# Mutating a minibinder against an RNA methyltransferase

The target is an RNA methyltransferase from Actinomycetes, or possibly one domain of it.

Target sequence: MSRFDELASLAGHADRKQMFGYPTCVLNGNMFMGLHEDSLILRLAGVDRAEFLSRYDAALFEPMPGRPMKEYVVVPPALAGDDEVDDWVRRSLAYAEQLPPKKGKKQT

Starting binder sequence: SELEREYLYYYRIFARYAERHGSPYAEKYVRYFEENRNNPARIEDIVFFMRLLLENFFGDDLQ

Predicted starting complex, target first:
Amino acid sequence: MSRFDELASLAGHADRKQMFGYPTCVLNGNMFMGLHEDSLILRLAGVDRAEFLSRYDAALFEPMPGRPMKEYVVVPPALAGDDEVDDWVRRSLAYAEQLPPKKGKKQT
Amino acid sequence: SELEREYLYYYRIFARYAERHGSPYAEKYVRYFEENRNNPARIEDIVFFMRLLLENFFGDDLQ
Repeated sequence: MSRFDELASLAGHADRKQMFGYPTCVLNGNMFMGLHEDSLILRLAGVDRAEFLSRYDAALFEPMPGRPMKEYVVVPPALAGDDEVDDWVRRSLAYAEQLPPKKGKKQT
Repeated sequence: SELEREYLYYYRIFARYAERHGSPYAEKYVRYFEENRNNPARIEDIVFFMRLLLENFFGDDLQ
């Protein structure tokens, strides 16, 4: 079982989608966890995001220069392999559960 | 189809941005889009994430 699959099991009710071939977790049309290249990406609420960036010397996900994705942090590899990351995955899931459903998701 | 129209709309914006800024991730994404544009198993997810990324990059400043 991959490391991402282990972390995704903490959010077993989330949808799994592939972002351009990379695995992600999506809840009600809102992506909150995923891989990009070999990096774990998490969406976090403002308070949790500020704590994360400060504590781990982390950065926002910025695949396009000058355009950081405001709510998404890049998880350092050492943290992604440590049990400490589980709490951050749960905080990310909790935030996703509070977000309004995205329009454009196909209805039944 | 509506899905194909959405694909073309977002693809043109994404490709222009990738060309202007030369991001290695954007170039990889554009290659993935072109390799999979005729794959019905992939096209919905492609459009979903194109929209997600472009909305986060530009907000509602899309044309």

Every structure, and every gain or loss reported here, is a computational estimate rather than a measurement.

## 1. Tyr25Ser

The predicted affinity of the Tyr25Ser mutant comes out ahead of the starting binder's. In the binder's second helix, Tyr25 lies against target His36, Glu37 and Pro63, whereas serine touches target Met64. Binder Tyr29 gains a hydrogen bond to the backbone of target Pro63, although binder Lys28 loses one to target Tyr22. The smaller side chain may let the helix settle closer to the target's Pro63 loop. This mutant becomes the parent sequence, on which further mutations are made.

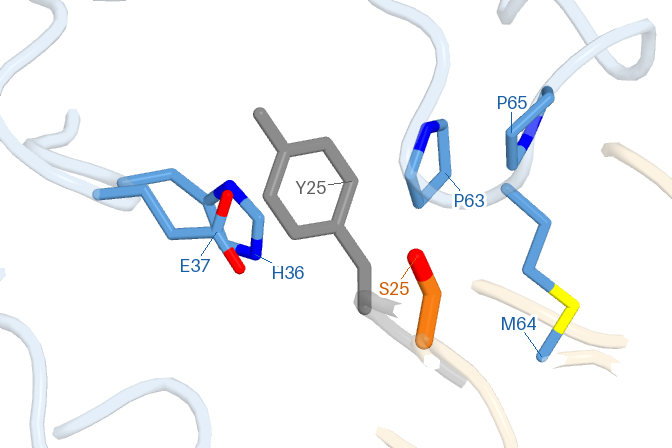
Tyr25Ser, with the old side chain in gray, the new one in orange, and target His36, Glu37, Pro63, Met64 and Pro65 in blue. In every panel, a dashed line is a polar contact in that particular model; the description keeps to bonds found in a majority of the models.

## 2. Lys28Glu + Asp45Gly + Phe49Pro + Phe57Tyr

This mutant's computed affinity sinks far below that of the parent sequence, and no reliable bound structure emerges. In the parent, binder Lys28 and Asp45 form salt bridges with target Glu37 and Lys17, respectively, while both phenylalanines pack into the interface. Losing those charge pairs could hurt, as could placing glycine and proline in the third helix, but the effects cannot be separated.

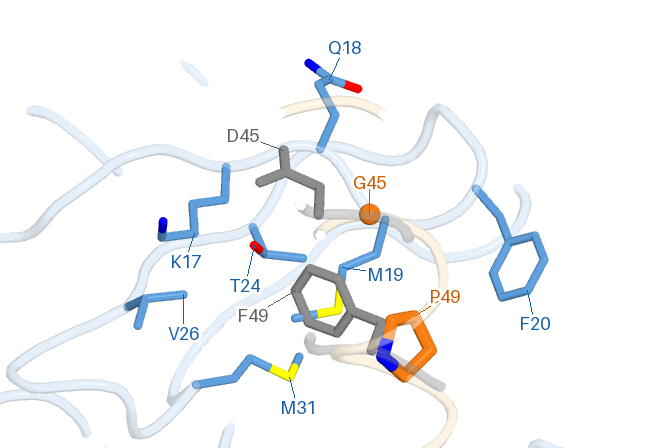
Phe49Pro + Asp45Gly beside target Lys17, Gln18, Met19 and Phe20.

## 3. Phe49Asn

According to the prediction, the Phe49Asn mutant binds far worse than the parent sequence. Binder Phe49 projects from the third helix across target Lys17, Gln18, Met19, Phe20, Thr24 and Met31. With asparagine, the binder has no well-defined placement. A short polar amide presumably cannot replace the ring on this largely nonpolar surface.

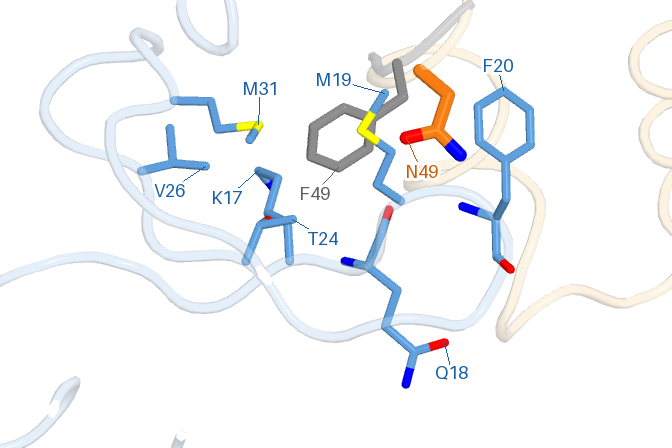
Phe49Asn among target Met19, Phe20, Thr24 and Met31.

## 4. Tyr17Phe + Ser25Tyr + Leu54Val + Asp61Glu

Set against the parent sequence, this mutant comes out behind in predicted affinity. Binder Phe17 keeps its contact with target Met64 and adds Arg67, binder Glu61 preserves a salt bridge to that arginine, and position 54 has no lasting contact. Restored Tyr25 trades target Met64 for Pro63, while binder Tyr29 and Leu53 lose their hold on that proline. This reverses the first mutant's gains, making Ser25Tyr the likeliest cause.

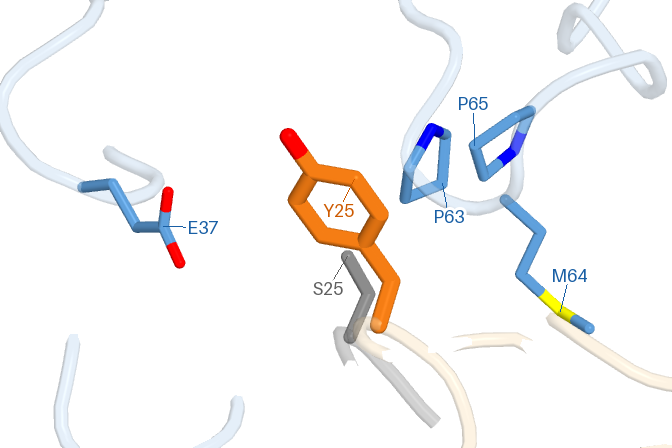
Ser25Tyr near target Glu37, Pro63, Met64 and Pro65.

## 5. Ala26Leu + Phe49Met + Met50Phe + Leu52Trp

The expected affinity of this mutant falls far below that of the parent sequence. Binder Ala26, Met50 and Leu52 originally touch target Met64, Phe20 and Met31, respectively. Each grows larger as position 49 loses its ring. Crowding and lost aromatic packing are both plausible, but there is no dependable model of the complex to distinguish them.

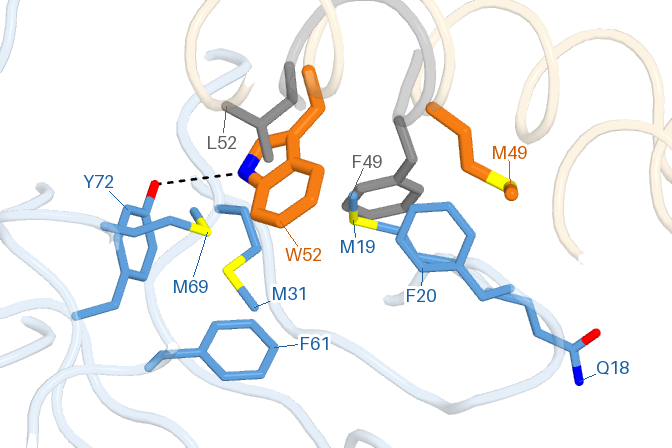
Phe49Met + Leu52Trp with target Met19, Phe20, Met31, Met69 and Tyr72.

## 6. Tyr32Leu

The Tyr32Leu mutant is predicted to bind far worse than the parent sequence. Tyr32, in the binder's second helix, rests on target Phe20 and Gly21 and hydrogen-bonds to the glycine's backbone. Leucine offers neither a flat ring nor a hydroxyl, which may explain why the bound arrangement becomes uncertain.

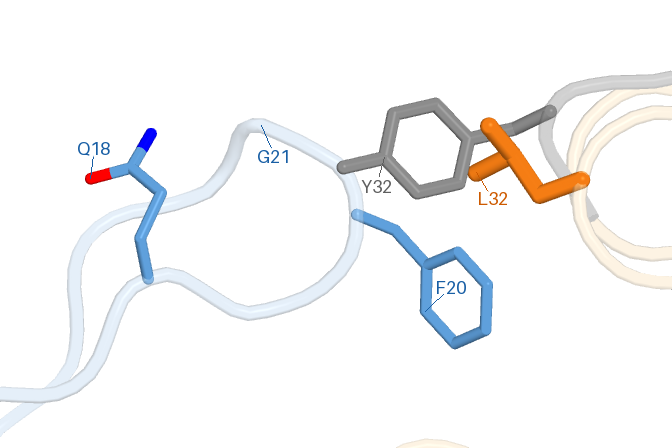
Tyr32Leu beside target Gln18, Phe20 and Gly21.

## 7. Leu52Tyr

In modelled affinity, the Leu52Tyr mutant comes out ahead of the parent sequence. Leucine at this third-helix position reaches only target Met31. Tyrosine also contacts target Met69, Tyr72 and Lys102, and forms hydrogen bonds with Arg43, Tyr72 and the Met31 backbone. A ring with a polar tip appears well suited to a site that mixes methionines with hydrogen-bonding groups. Although binder Asp61 loses its salt bridge to target Arg67, the mutation is carried forward.

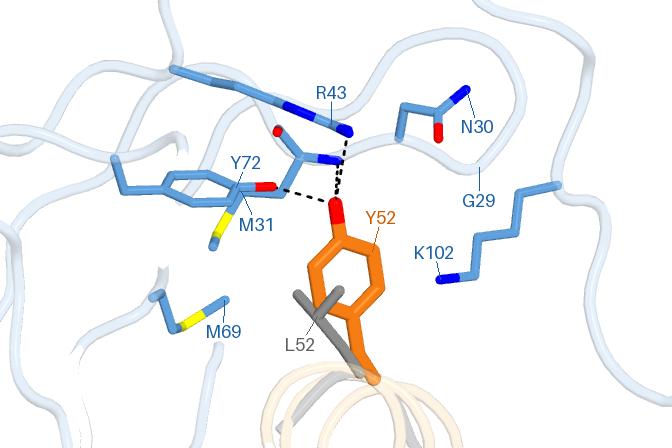
Leu52Tyr among target Met31, Arg43, Met69, Tyr72 and Lys102.

## 8. Phe14Trp

The Phe14Trp mutant's computed affinity rises above that of the parent sequence. From the first helix, Phe14 touches only target Met64. The larger indole spans target Met64 and Phe20, plausibly filling nonpolar space between two loops. Binder Phe58 also gains contact with target Arg67. Trp14 joins the parent sequence.

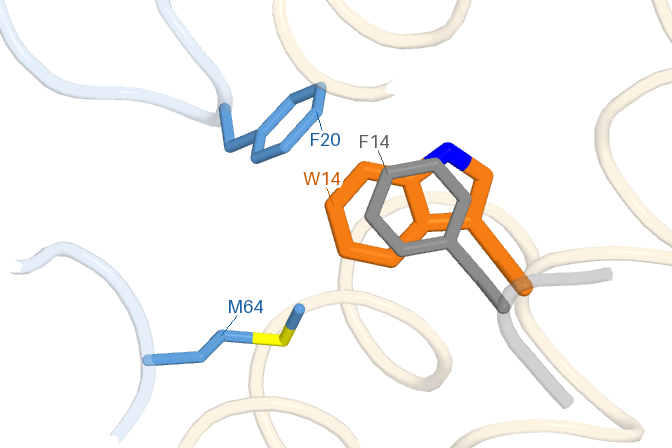
Phe14Trp with target Phe20 and Met64.

## 9. Tyr52Leu

According to the prediction, the Tyr52Leu mutant binds far worse than the parent sequence. Leucine still touches target Met31, but gives up Asn30, Met69, Lys102 and the tyrosine's hydrogen bonds. Binder Trp14 and Met50 also lose target Phe20, suggesting that Tyr52 helps seat the binder beyond its own site.

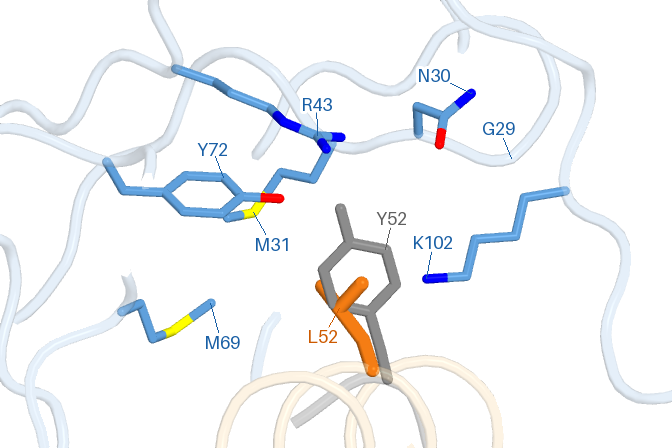
Tyr52Leu near target Asn30, Met31, Met69, Tyr72 and Lys102.

## 10. Leu8Glu + Trp14Phe + Ser23Asp + Tyr52Leu

This mutant's predicted affinity comes out behind that of the parent sequence. Binder position 8 has no persistent contact, and position 23 only grazes the target with either residue. Binder Phe14 falls short of target Phe20, and Leu52 lacks the tyrosine's hydrogen bonds, so these reversions probably account for the decline. The contacts do not clearly explain why it is milder than with Tyr52Leu alone.

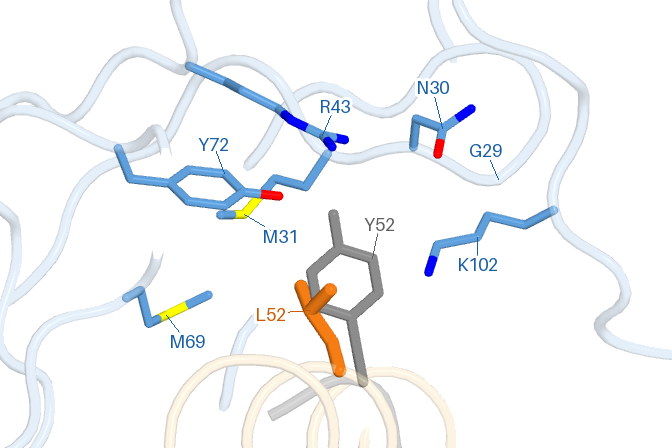
Tyr52Leu beside target Met31, Met69 and Tyr72.

## 11. Lys28Glu + Phe49His + Phe57Asp + Asp60Asn

This mutant's expected affinity drops far below that of the parent sequence, with no trustworthy model of the complex. Binder Asp60 has no stable contact to lose, but Lys28Glu reverses a charge paired with target Glu37. Histidine makes position 49 more polar, and aspartate removes the ring lying against target Pro63, Met64 and Arg67. Any of these changes could contribute.

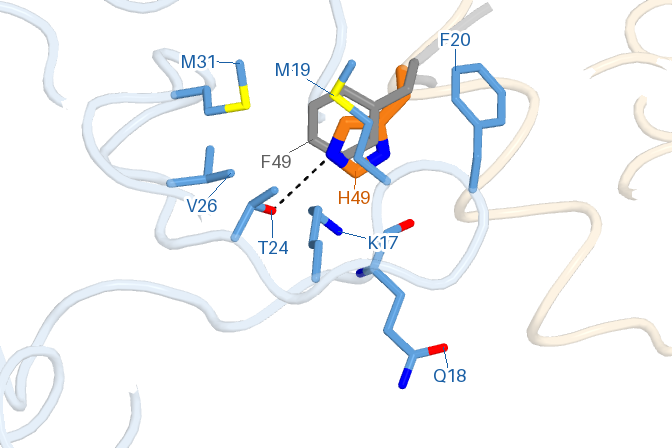
Phe49His among target Met19, Phe20, Thr24 and Met31.

## 12. Glu6Arg + Tyr29Asn + Met50Ala + Asn56Glu

This mutant is predicted to bind better than the parent sequence. Binder Asn29 keeps target Phe20 but loses the tyrosine's contact with Met64 and its hydrogen bonds to His36 and the Pro63 backbone. Binder Ala50 only brushes target Phe20, position 56 stays against target Met69, and position 6 remains outside the interface.

Elsewhere, binder Ala26 and Phe48 gain contacts with target Met64 and Val26, while binder Trp14 loses target Phe20 and binder Tyr32 loses its hydrogen bond. These contacts do not explain the improvement. All four mutations are retained.

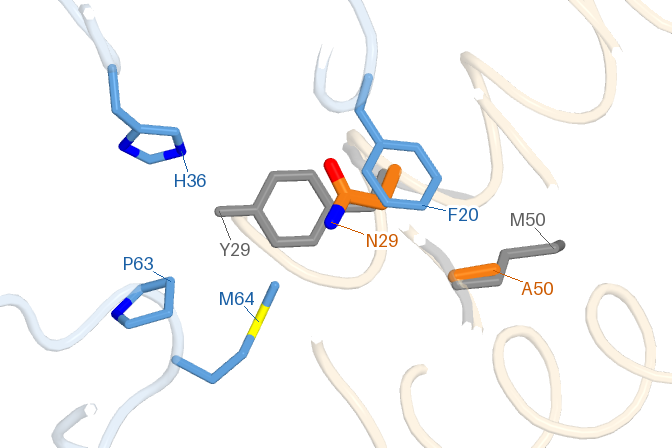
Tyr29Asn + Met50Ala near target Phe20, His36, Pro63 and Met64.

## 13. Glu4Arg + Ala15Arg + Tyr17Phe + Arg42Lys

Compared with the parent sequence, this mutant comes out ahead in modelled affinity. Binder positions 4 and 15 make no lasting contact, Phe17 keeps the packing on target Met64, and Lys42 gives up the arginine's hydrogen bond to target Gln18. Binder His21, one helical turn from Phe17, gains a hydrogen bond to the backbone of target Pro65. That bond may help, though no single mutation can be credited. All four enter the parent sequence.

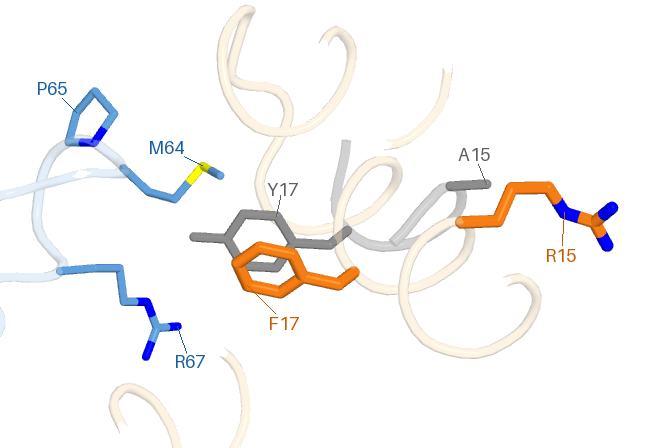
Tyr17Phe + Ala15Arg with target Met64, Pro65 and Arg67.

## 14. Asn29Leu + Tyr32Val + Phe49Tyr + Phe58Gln

This mutant's computed affinity sinks far below that of the parent sequence, and its position on the target is unresolved. In the parent, binder Asn29, Tyr32 and Phe49 all touch target Phe20, while binder Phe58 lies against target Arg67. The missing ring at position 32 is a suspect, given Tyr32Leu, and a hydroxyl at position 49 may be costly to bury.

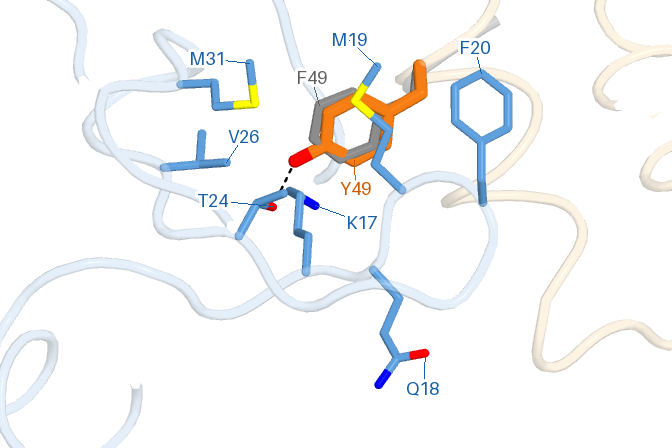
Phe49Tyr beside target Met19, Phe20, Thr24 and Met31.

## 15. Tyr52Phe

According to the prediction, the Tyr52Phe mutant binds worse than the parent sequence. The ring packs against target Met31, Met69 and Tyr72, but the hydrogen bonds to Tyr72 and the Met31 backbone disappear, as does that of binder His21. Since only the hydroxyl is removed, tyrosine's advantage appears to depend partly on its polar tip.

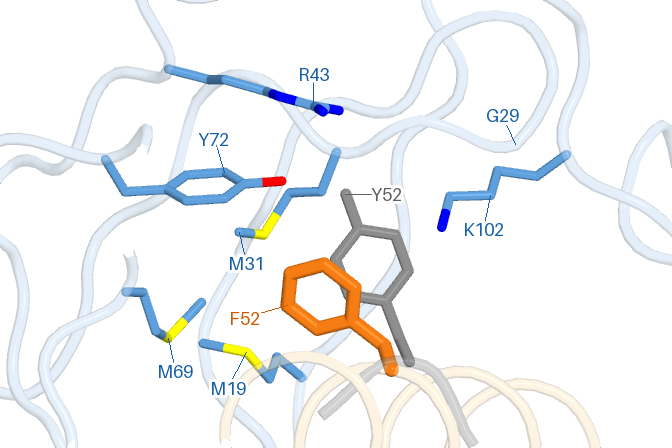
Tyr52Phe among target Met31, Met69, Tyr72 and Lys102.

## 16. Ser23Val + Ser25Met + Tyr32Val + Phe57Ala

The predicted affinity of this mutant comes out far behind that of the parent sequence. Binder Val23 gains target Met64, while binder Met25 shifts from that residue to target Pro63. Binder Val32 keeps target Phe20 but loses Gly21, and binder Ala57 touches target Met69 in place of Pro63, Met64 and Arg67. Binder Trp14 and His21 also lose contacts with that loop. Removing two aromatic rings probably outweighs the new contacts.

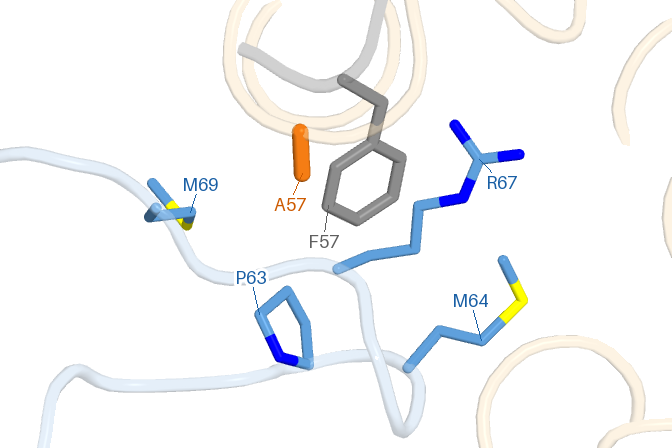
Phe57Ala with target Pro63, Met64, Arg67 and Met69.

## 17. Ser23Ile

The Ser23Ile mutant's expected affinity falls below that of the parent sequence. Ser23, in a binder loop, only skims target Met64 and Pro65. Isoleucine packs against that proline, and binder Ser25 gains a hydrogen bond to the target Pro63 backbone, but binder His21 loses its bond to the target Pro65 backbone. The branched side chain may disturb the turn more than its packing repays.

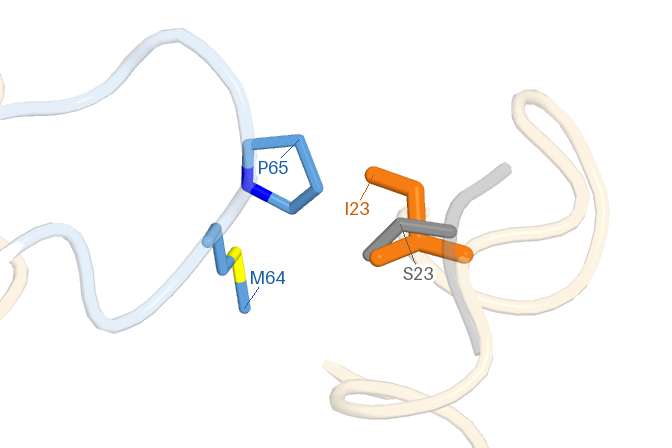
Ser23Ile beside target Met64 and Pro65.

## What the target wants from a binder

The best design is mutant 13, predicted to bind far better than the starting binder. It carries Glu4Arg + Glu6Arg + Phe14Trp + Ala15Arg + Tyr17Phe + Tyr25Ser + Tyr29Asn + Arg42Lys + Met50Ala + Leu52Tyr + Asn56Glu.

Final binder sequence: SELRRRYLYYYRIWRRFAERHGSPSAEKNVRYFEENRNNPAKIEDIVFFARYLLEEFFGDDLQ

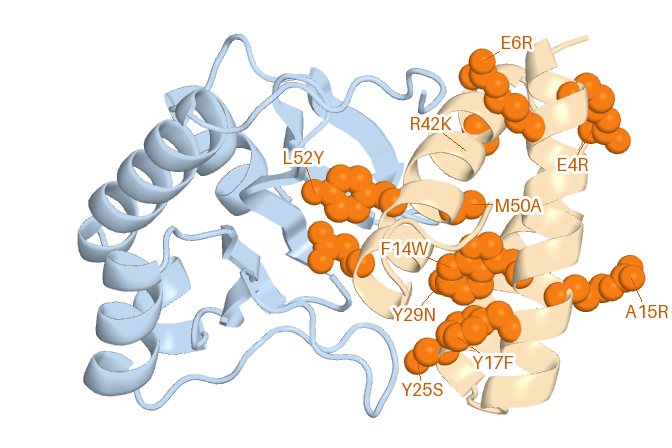
The final complex, with the target in pale blue, the binder in pale orange, and side chains that differ from the start as orange spheres.

The predictions favor aromatic side chains around target Phe20, Met31 and Met64. On the binder, Phe49 covers the strand surface, Tyr32 rests on the target's Phe20 loop, and Trp14 can reach from there to target Met64. Binder position 52 does best with tyrosine, which combines packing with hydrogen bonds. Binder Phe57 also appears important, though it is only ever mutated alongside other residues.

Near the target's Pro63 loop, the predictions favor small residues: serine over tyrosine at binder position 25, and over isoleucine at 23. They disfavor a small polar residue at 49, aliphatic replacements at 32, and loss of the ring or hydroxyl at 52. Every mutant lacking Phe49 or Tyr32 fares far worse in the predictions, so both are best left in place.